# Side-chain swaps in a minibinder against NusG

The target is the transcription antitermination factor NusG from Breoghania corrubedonensis.

Target sequence: MEKRWYVIRANPRCERRAIVSLAEAGIEAFCPMQQVRRKRVICGKRRTKDVEMSLFSGYVFVAFPADDLAFGAARKCDGVAQFIAAHGRPVEIRADRVEALQVAQDMGMFDFRKARQRVQFEIGEQVVIRSGWLDGQEATVEVINSKTVGVSLGTGLRVVVDAEGVERAA

Starting binder: QKIEFVLPDELQSEARKELKEAKGDISDEEEREILAGLLFFKIIMESIPEEELSPETKRLLKEVDRVLKRIMKKMRERR

Backbone model:
Amino acid sequence: MEKRWYVIRANPRCERRAIVSLAEAGIEAFCPMQQVRRKRVICGKRRTKDVEMSLFSGYVFVAFPADDLAFGAARKCDGVAQFIAAHGRPVEIRADRVEALQVAQDMGMFDFRKARQRVQFEIGEQVVIRSGWLDGQEATVEVINSKTVGVSLGTGLRVVVDAEGVERAA
Amino acid sequence: QKIEFVLPDELQSEARKELKEAKGDISDEEEREILAGLLFFKIIMESIPEEELSPETKRLLKEVDRVLKRIMKKMRERR
Repeated sequence: MEKRWYVIRANPRCERRAIVSLAEAGIEAFCPMQQVRRKRVICGKRRTKDVEMSLFSGYVFVAFPADDLAFGAARKCDGVAQFIAAHGRPVEIRADRVEALQVAQDMGMFDFRKARQRVQFEIGEQVVIRSGWLDGQEATVEVINSKTVGVSLGTGLRVVVDAEGVERAA
Repeated sequence: QKIEFVLPDELQSEARKELKEAKGDISDEEEREILAGLLFFKIIMESIPEEELSPETKRLLKEVDRVLKRIMKKMRERR
């Protein structure tokens, strides 16, 4: 059976509630999600926390069988405000666009917690600093943190650099 | 009949600012919100039959395509 896709407006941060309500009514829903890392100051300390949130805040894609466009049932669902409409009619979204979003999500394209160029390092590994006035300097990884590495320059001098600013030694 | 728009002209103007490679003046969160808005606008408006789009909306759709292509190119070639 061919599916047809539409978009509903939900309150921001209530997309999960709308999805659950739609599922209880037998309506397929898709809400593209992003993964982000947020920095907060909690109790005077700097913290980072991974957060999953809607890619398109306040919107959820919904699908109906082509022979059963149950717009009324969807409108009755908790958390659903209205369809995105043109000239009073819900806009049918191209299925290939929804599929592309699903594939992109599965491929991690909306995962922003990790720099795509970031290299995973190990203690004792040789690296080259690639930022600032130490550019080109060889160093040994001694400490690994979430965003930084502590390195030794071989003279007893130790520095902390952003992980993005070092690469493995060739 | 009105269309429930998801992207005002303001966001397009901000996207053009992004093309100037503004650094340090914009948070990662704001950048992501702008890019998501552009993508969402494109997905919605591409799905509306051309005869139902105002000339202004057709123009905006072309502008969003241009802006998105330039941003994606720069992100792929990041220095």

All structures and binding outcomes here come from computer prediction, and none has been measured experimentally.

(1) The first candidate carries Phe40Met and Ser47Tyr in helix 2 and Arg78Lys in helix 3. Predicted binding is far weaker than for the starting design, with no reliable pose. Originally, Phe40 rests on target Val7, Phe56, Tyr59 and Ile84, while Ser47 touches target Ile93 and hydrogen-bonds to the Arg94 backbone. Arg78 has no stable contact. A bulky tyrosine may not fit the serine's site, though no swap is isolated.

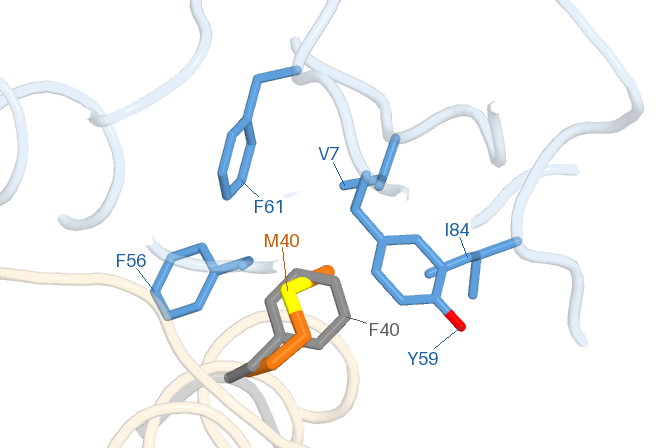
Phe40Met overlaid on the earlier pose near target Val7, Phe56 and Tyr59, with the old side chain gray, the new one orange and target residues blue. Throughout, dashed lines are the polar contacts of just the one model drawn; some don't hold up in repeat predictions, and the text doesn't count them.

(2) Phe40Val, Ile43Met and Glu52Gly together are expected to hurt badly, and the binder cannot be placed with confidence. In the starting design, Ile43 leans on target Leu101, and loop residue Glu52 holds target His87 through packing and a backbone hydrogen bond. Valine may be too short for the hydrophobic patch under Phe40, and glycine may loosen the loop.

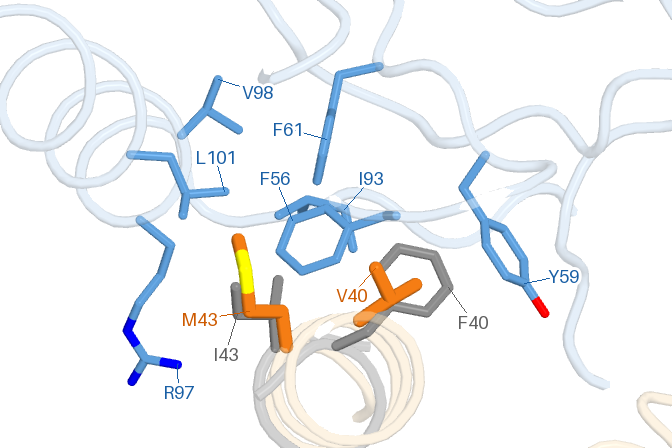
Phe40Val and Ile43Met with target Phe56, Tyr59 and Leu101.

(3) Two helix 2 swaps, Arg32Met and Glu46Lys, make a much poorer predicted binder. Arg32's hydrogen bond to target Gln34 and its packing on Val36 and Phe112 disappear, as does Glu46's salt bridge to target Arg97. The pose moves, and binder Phe40 and Ile44 leave target Ile84. Placing lysine opposite an arginine plausibly contributes. The starting design remains the current lead.

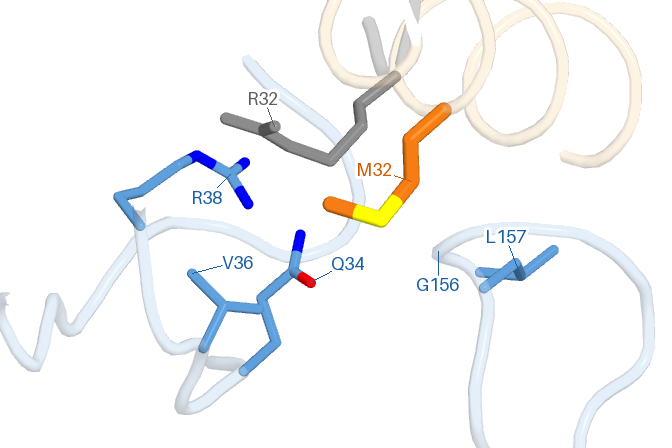
Arg32Met near target Gln34, Val36 and Arg38, with the old binder overlaid on the new pose.

(4) Gln1Asn, Val6Lys and Leu7Glu, all in the N-terminal loop, are predicted to strengthen binding. Position 1 gives up faint contacts with target His87 and Gly88. Positions 6 and 7 previously had no stable partners; now Glu7 grazes target Ala85 and Ala86, and Lys6 lies near the like-charged target Arg9. The binder repositions, bringing its Ile43 onto target Phe56. These contacts do not clearly explain the gain. This candidate becomes the current lead.

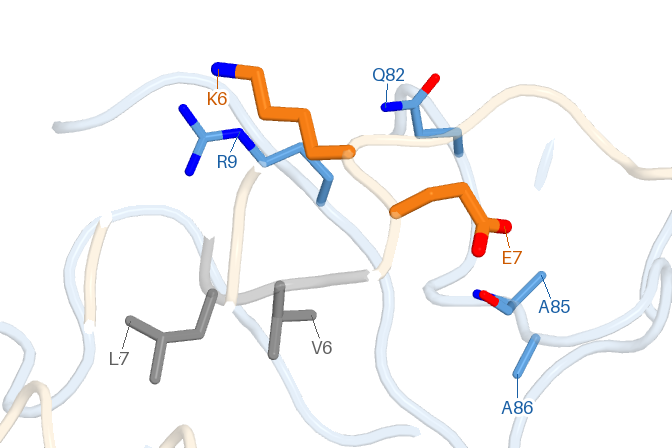
Val6Lys and Leu7Glu near target Arg9, Ala85 and Ala86, with the old binder overlaid on the new pose.

(5) Asn1Leu, Phe5Gln and Ala36His leave predicted binding about the same. Position 1 stays free, and Gln5 gives up most of the phenylalanine's packing on target Phe83, Ile84 and Ala85. In helix 2, His36 keeps alanine's contacts with target Leu55 and Phe56 and adds Phe112. Gains and losses may cancel in the shifted pose, and the swaps are not kept.

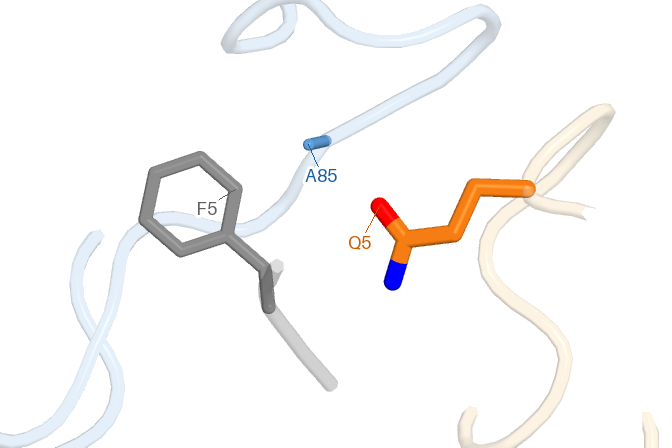
Phe5Gln beside target Ala85, with the old binder overlaid on the new pose.

(6) The pair Phe5Tyr and Ser47Asp is predicted to be harmful. Tyr5 trades target Ile84 for Pro90, and binder Ile44 also loses Ile84. Asp47 keeps the serine's contacts and adds a salt bridge to target Arg97, while binder Arg32 approaches the like-charged target Arg38. The new bridge may not repay the cost of partly burying a charge against target Ile93.

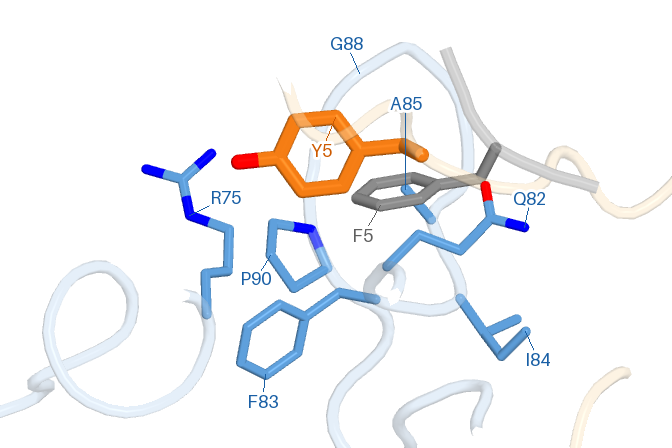
Phe5Tyr with target Phe83, Ile84, Ala85 and Pro90.

(7) Glu7Ala with Ala36Arg is predicted to weaken binding. Ala7 loses the light touch on target Ala85 and Ala86. Arg36 keeps target Leu55 but loses Phe56, and binder Met75 leaves target Phe112. A long, charged side chain probably suits this hydrophobic spot poorly, although either swap could be responsible.

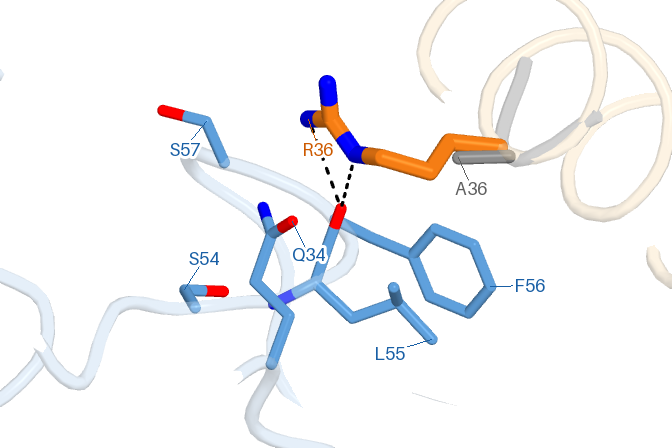
Ala36Arg near target Leu55 and Phe56, with the old binder overlaid on the new pose.

(8) Pro8Ala in helix 1 and Leu35Trp in helix 2 give a better predicted binder. Pro8 only brushes target Ala85, whereas Ala8 forms a backbone-to-backbone hydrogen bond with it; alanine has the amide hydrogen that proline lacks. Leu35 scarcely reaches target Phe112, but the broad Trp35 ring covers Leu55, Phe110 and Phe112. Both changes plausibly help, despite binder Ile44 leaving target Ile84. This candidate is now the current lead.

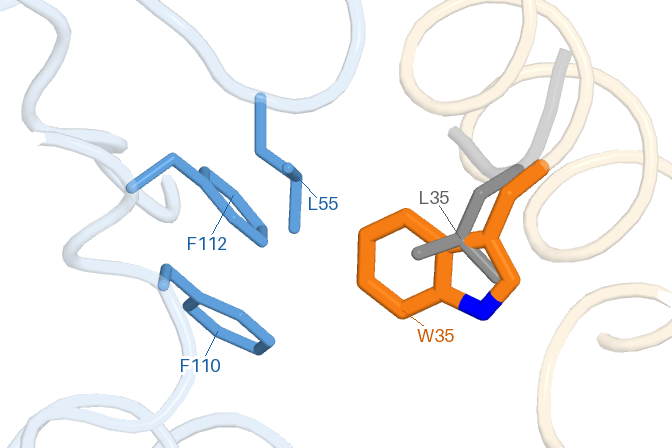
Leu35Trp with target Leu55, Phe110 and Phe112.

(9) Glu14Lys and Phe40Leu are predicted to be harmless but bring no gain. In helix 1, position 14 loses a marginal contact with target Tyr59. Leu40 retains target Phe56 and Tyr59 without reaching Val7, and binder Ile44 moves from Val7 to Ile84. Position 40 apparently need not be aromatic. The current lead stands.

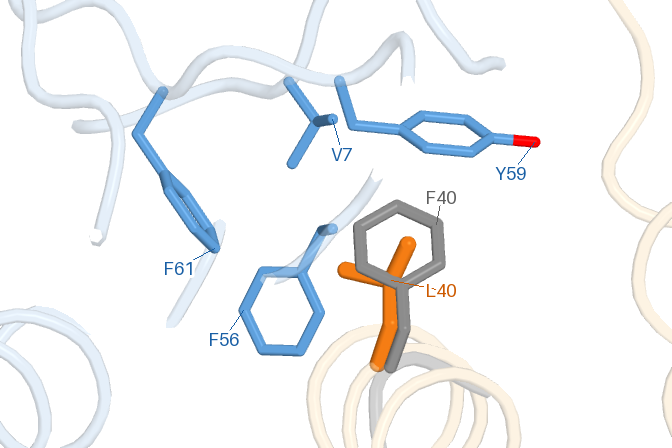
Phe40Leu with target Val7, Phe56 and Tyr59.

(10) With Lys6Asp and Met72Val, predicted binding is essentially unchanged. In the current lead, Lys6 lies against target Tyr59, Gln82 and Ile84 and pairs its backbone with Phe83 and Ala85. Asp6 instead meets target Ala86 and the His87 backbone. The pose shifts, and binder Glu7 takes up Ile84 and the Ala85 bond, which may compensate. Position 72, in helix 3, has no stable contact in either form.

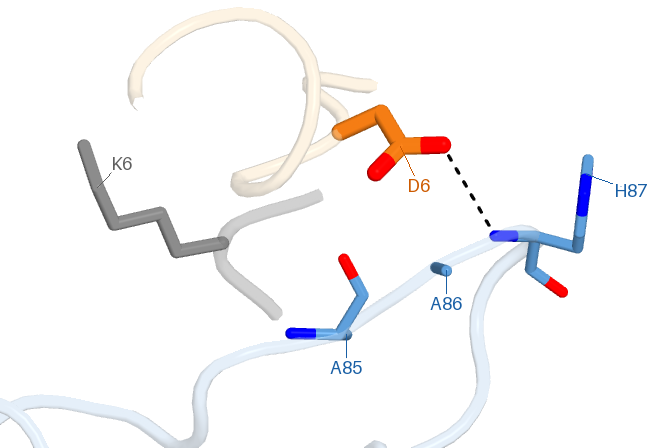
Lys6Asp near target Ala85, Ala86 and His87, with the old binder overlaid on the new pose.

(11) Combining Lys6Asp, Glu10Lys and Ile44Val is expected neither to help nor to hurt. Asp6 has no lasting partner here, and binder Phe5 loses packing while Glu7 reaches target Ile84. Position 10 stays free. Val44 exchanges target Val7 for slight contacts with Ile84, Val91 and Ile93, so a smaller hydrophobic residue seems acceptable there.

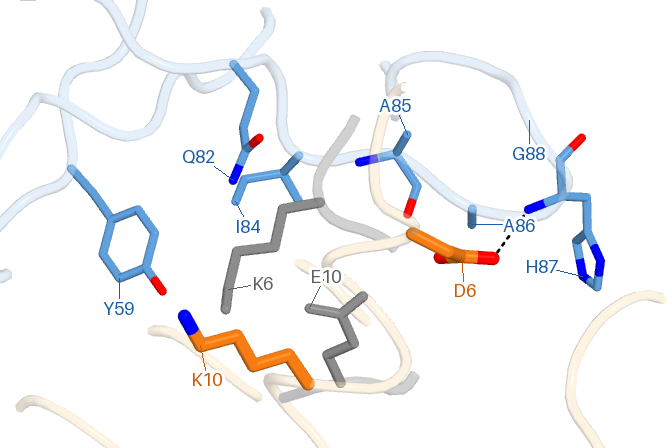
Lys6Asp and Glu10Lys with target Tyr59, Gln82, Ile84 and Ala85.

(12) Ser13Ala in helix 1 and Lys73Arg in helix 3 make no real difference to predicted binding. Neither position engages the target before or after, which likely explains the result, although binder Ala36 slips off target Leu55.

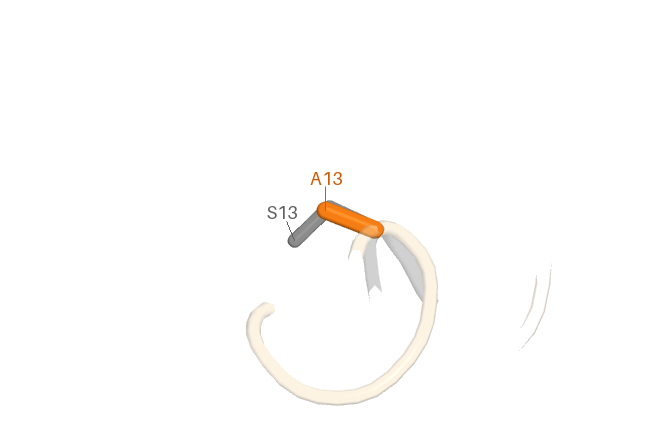
Ser13Ala, with no target residue near enough to draw.

(13) Lys6Asp paired with Phe40Leu matches the current lead in predicted binding. Asp6 again sits by target Ala86 and His87, and Leu40 keeps target Phe56 and Tyr59. Binder Phe5 loses packing, while Glu7 gains target Gln82 and Ile84. The N-terminal loop appears to have several comparable ways of lying along this strand.

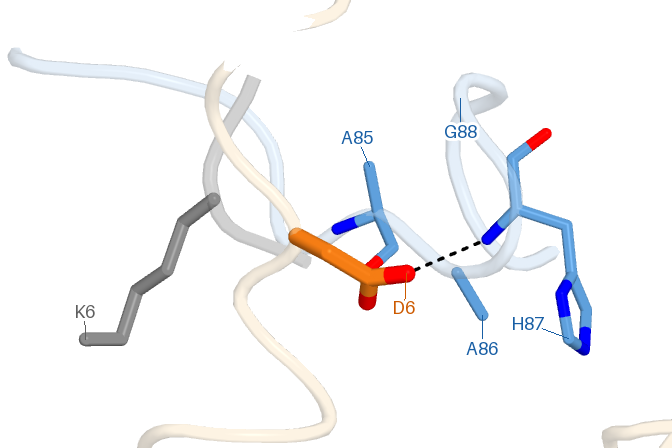
Lys6Asp near target Ala86 and His87, with the old binder overlaid on the new pose.

(14) Glu4Pro, Arg32Glu and Ile44Gln are predicted to weaken binding sharply, leaving no dependable pose. In the current lead, Glu4 skims target Arg75, Gln82 and Phe83, Arg32 bonds to target Gln34, and Ile44 rests on target Val7. Proline could distort the N-terminal loop, and glutamine puts a polar group on a hydrophobic surface, but the effects cannot be separated.

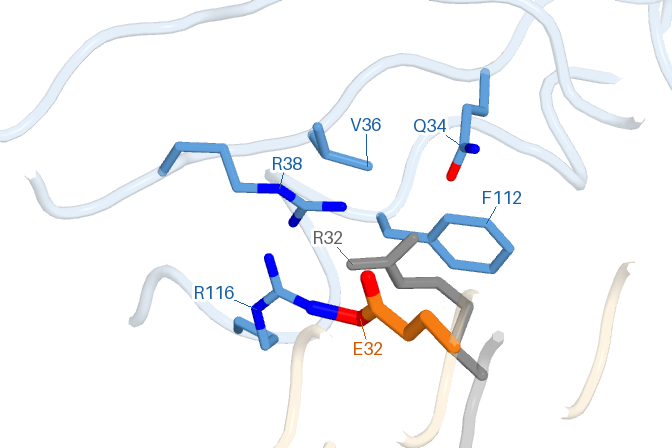
Arg32Glu with target Gln34, Arg38 and Phe112.

(15) Glu77Gln and Arg78Gln, at the end of helix 3, are neutral for predicted binding. Position 77 stays free, and position 78 trades a glancing contact with target Arg118 for one with Arg116. This end of the binder seems to contribute little.

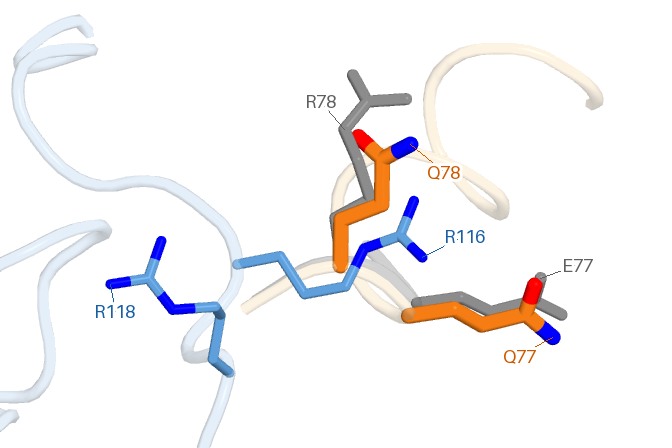
Glu77Gln and Arg78Gln with target Arg116 and Arg118.

(16) Ala36Phe together with Ile44Lys is predicted to be very harmful, and no trustworthy pose emerges. Phenylalanine may crowd target Leu55 and Phe56, where alanine sits, although histidine is tolerated in candidate 5. Lysine brings a charge to the isoleucine's site on target Val7. As in candidate 14, a polar residue at position 44 accompanies a large loss.

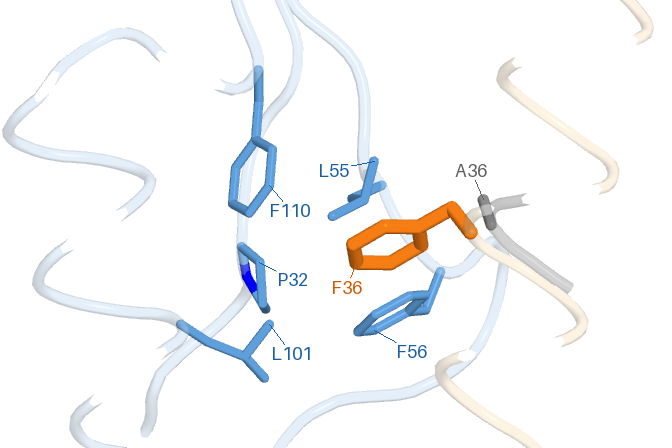
Ala36Phe overlaid on the earlier pose near target Leu55, Phe56 and Phe110.

(17) Leu39Tyr and Phe40Met, neighbors in helix 2, hold predicted binding level. Tyr39 keeps target Phe56 and adds Leu101, while Met40 keeps Phe56 and Tyr59 and exchanges Val7 for Phe61. Binder Trp35 leaves target Phe110 and Phe112 for Phe56, possibly offsetting any gain. Tolerance of Met40 here points toward Ser47Tyr as the problem in candidate 1, though the surrounding sequence differs.

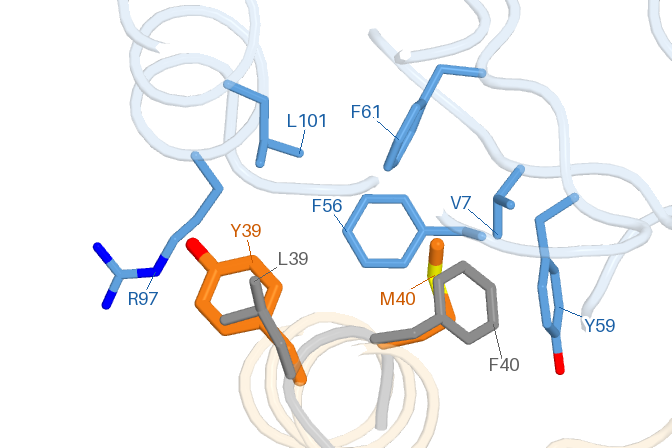
Leu39Tyr and Phe40Met with target Phe56, Tyr59, Phe61 and Leu101.

(18) Arg32Glu with Arg78Met yields an equally good predicted binder and is not kept. Glu32 stays on target Phe112, shedding both the Gln34 hydrogen bond and the like-charge approach to Arg38. Met78 settles against target Arg116. Arg32 thus looks dispensable, which shifts suspicion to the other swaps in candidates 3 and 14.

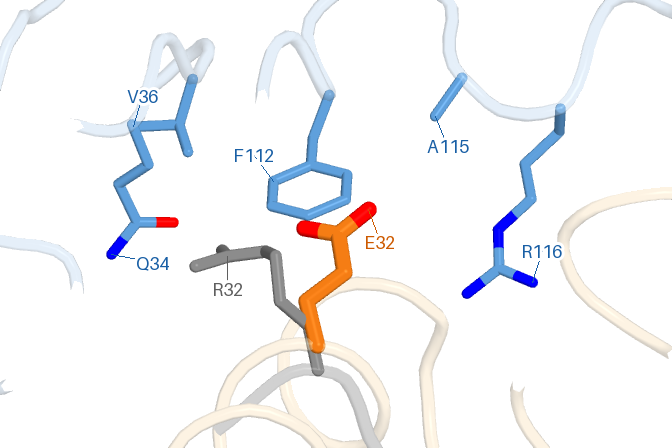
Arg32Glu with target Gln34, Val36 and Phe112.

Candidate 8 is the best design overall, carrying Gln1Asn, Val6Lys, Leu7Glu, Pro8Ala and Leu35Trp. It is a far better predicted binder than the starting design, and its interface is modelled with confidence.

Final binder: NKIEFKEADELQSEARKELKEAKGDISDEEEREIWAGLLFFKIIMESIPEEELSPETKRLLKEVDRVLKRIMKKMRERR

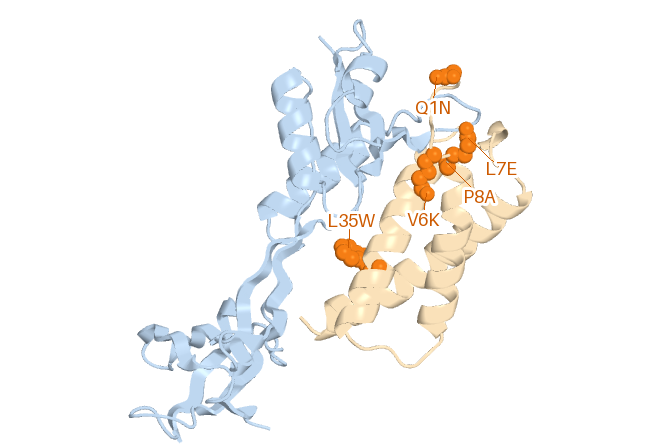
The final complex, with the target pale blue, the binder pale orange and the side chains that differ from the start as orange spheres.

Against this target, the predictions favor a hydrophobic face on binder helix 2. Trp35 covers target Leu55, Phe110 and Phe112, while Ala36, Leu39, Phe40, Ile43 and Ile44 span the patch formed by target Val7, Leu55, Phe56, Tyr59 and Leu101. Position 40 accepts phenylalanine, leucine or methionine, and position 44 accepts isoleucine or valine. At the helix end, the predictions favor keeping acidic Glu46 opposite target Arg97 and small, neutral Ser47 by the Arg94 backbone.

They also favor an N-terminal segment that hydrogen-bonds along target Phe83 to Gly88, with alanine rather than proline at position 8 and some freedom of side chain at positions 5 and 6. Swaps to avoid, each seen only in combination, are polar or charged residues at 44, arginine or phenylalanine at 36, valine at 40, lysine at 46, tyrosine or aspartate at 47, and proline at 4.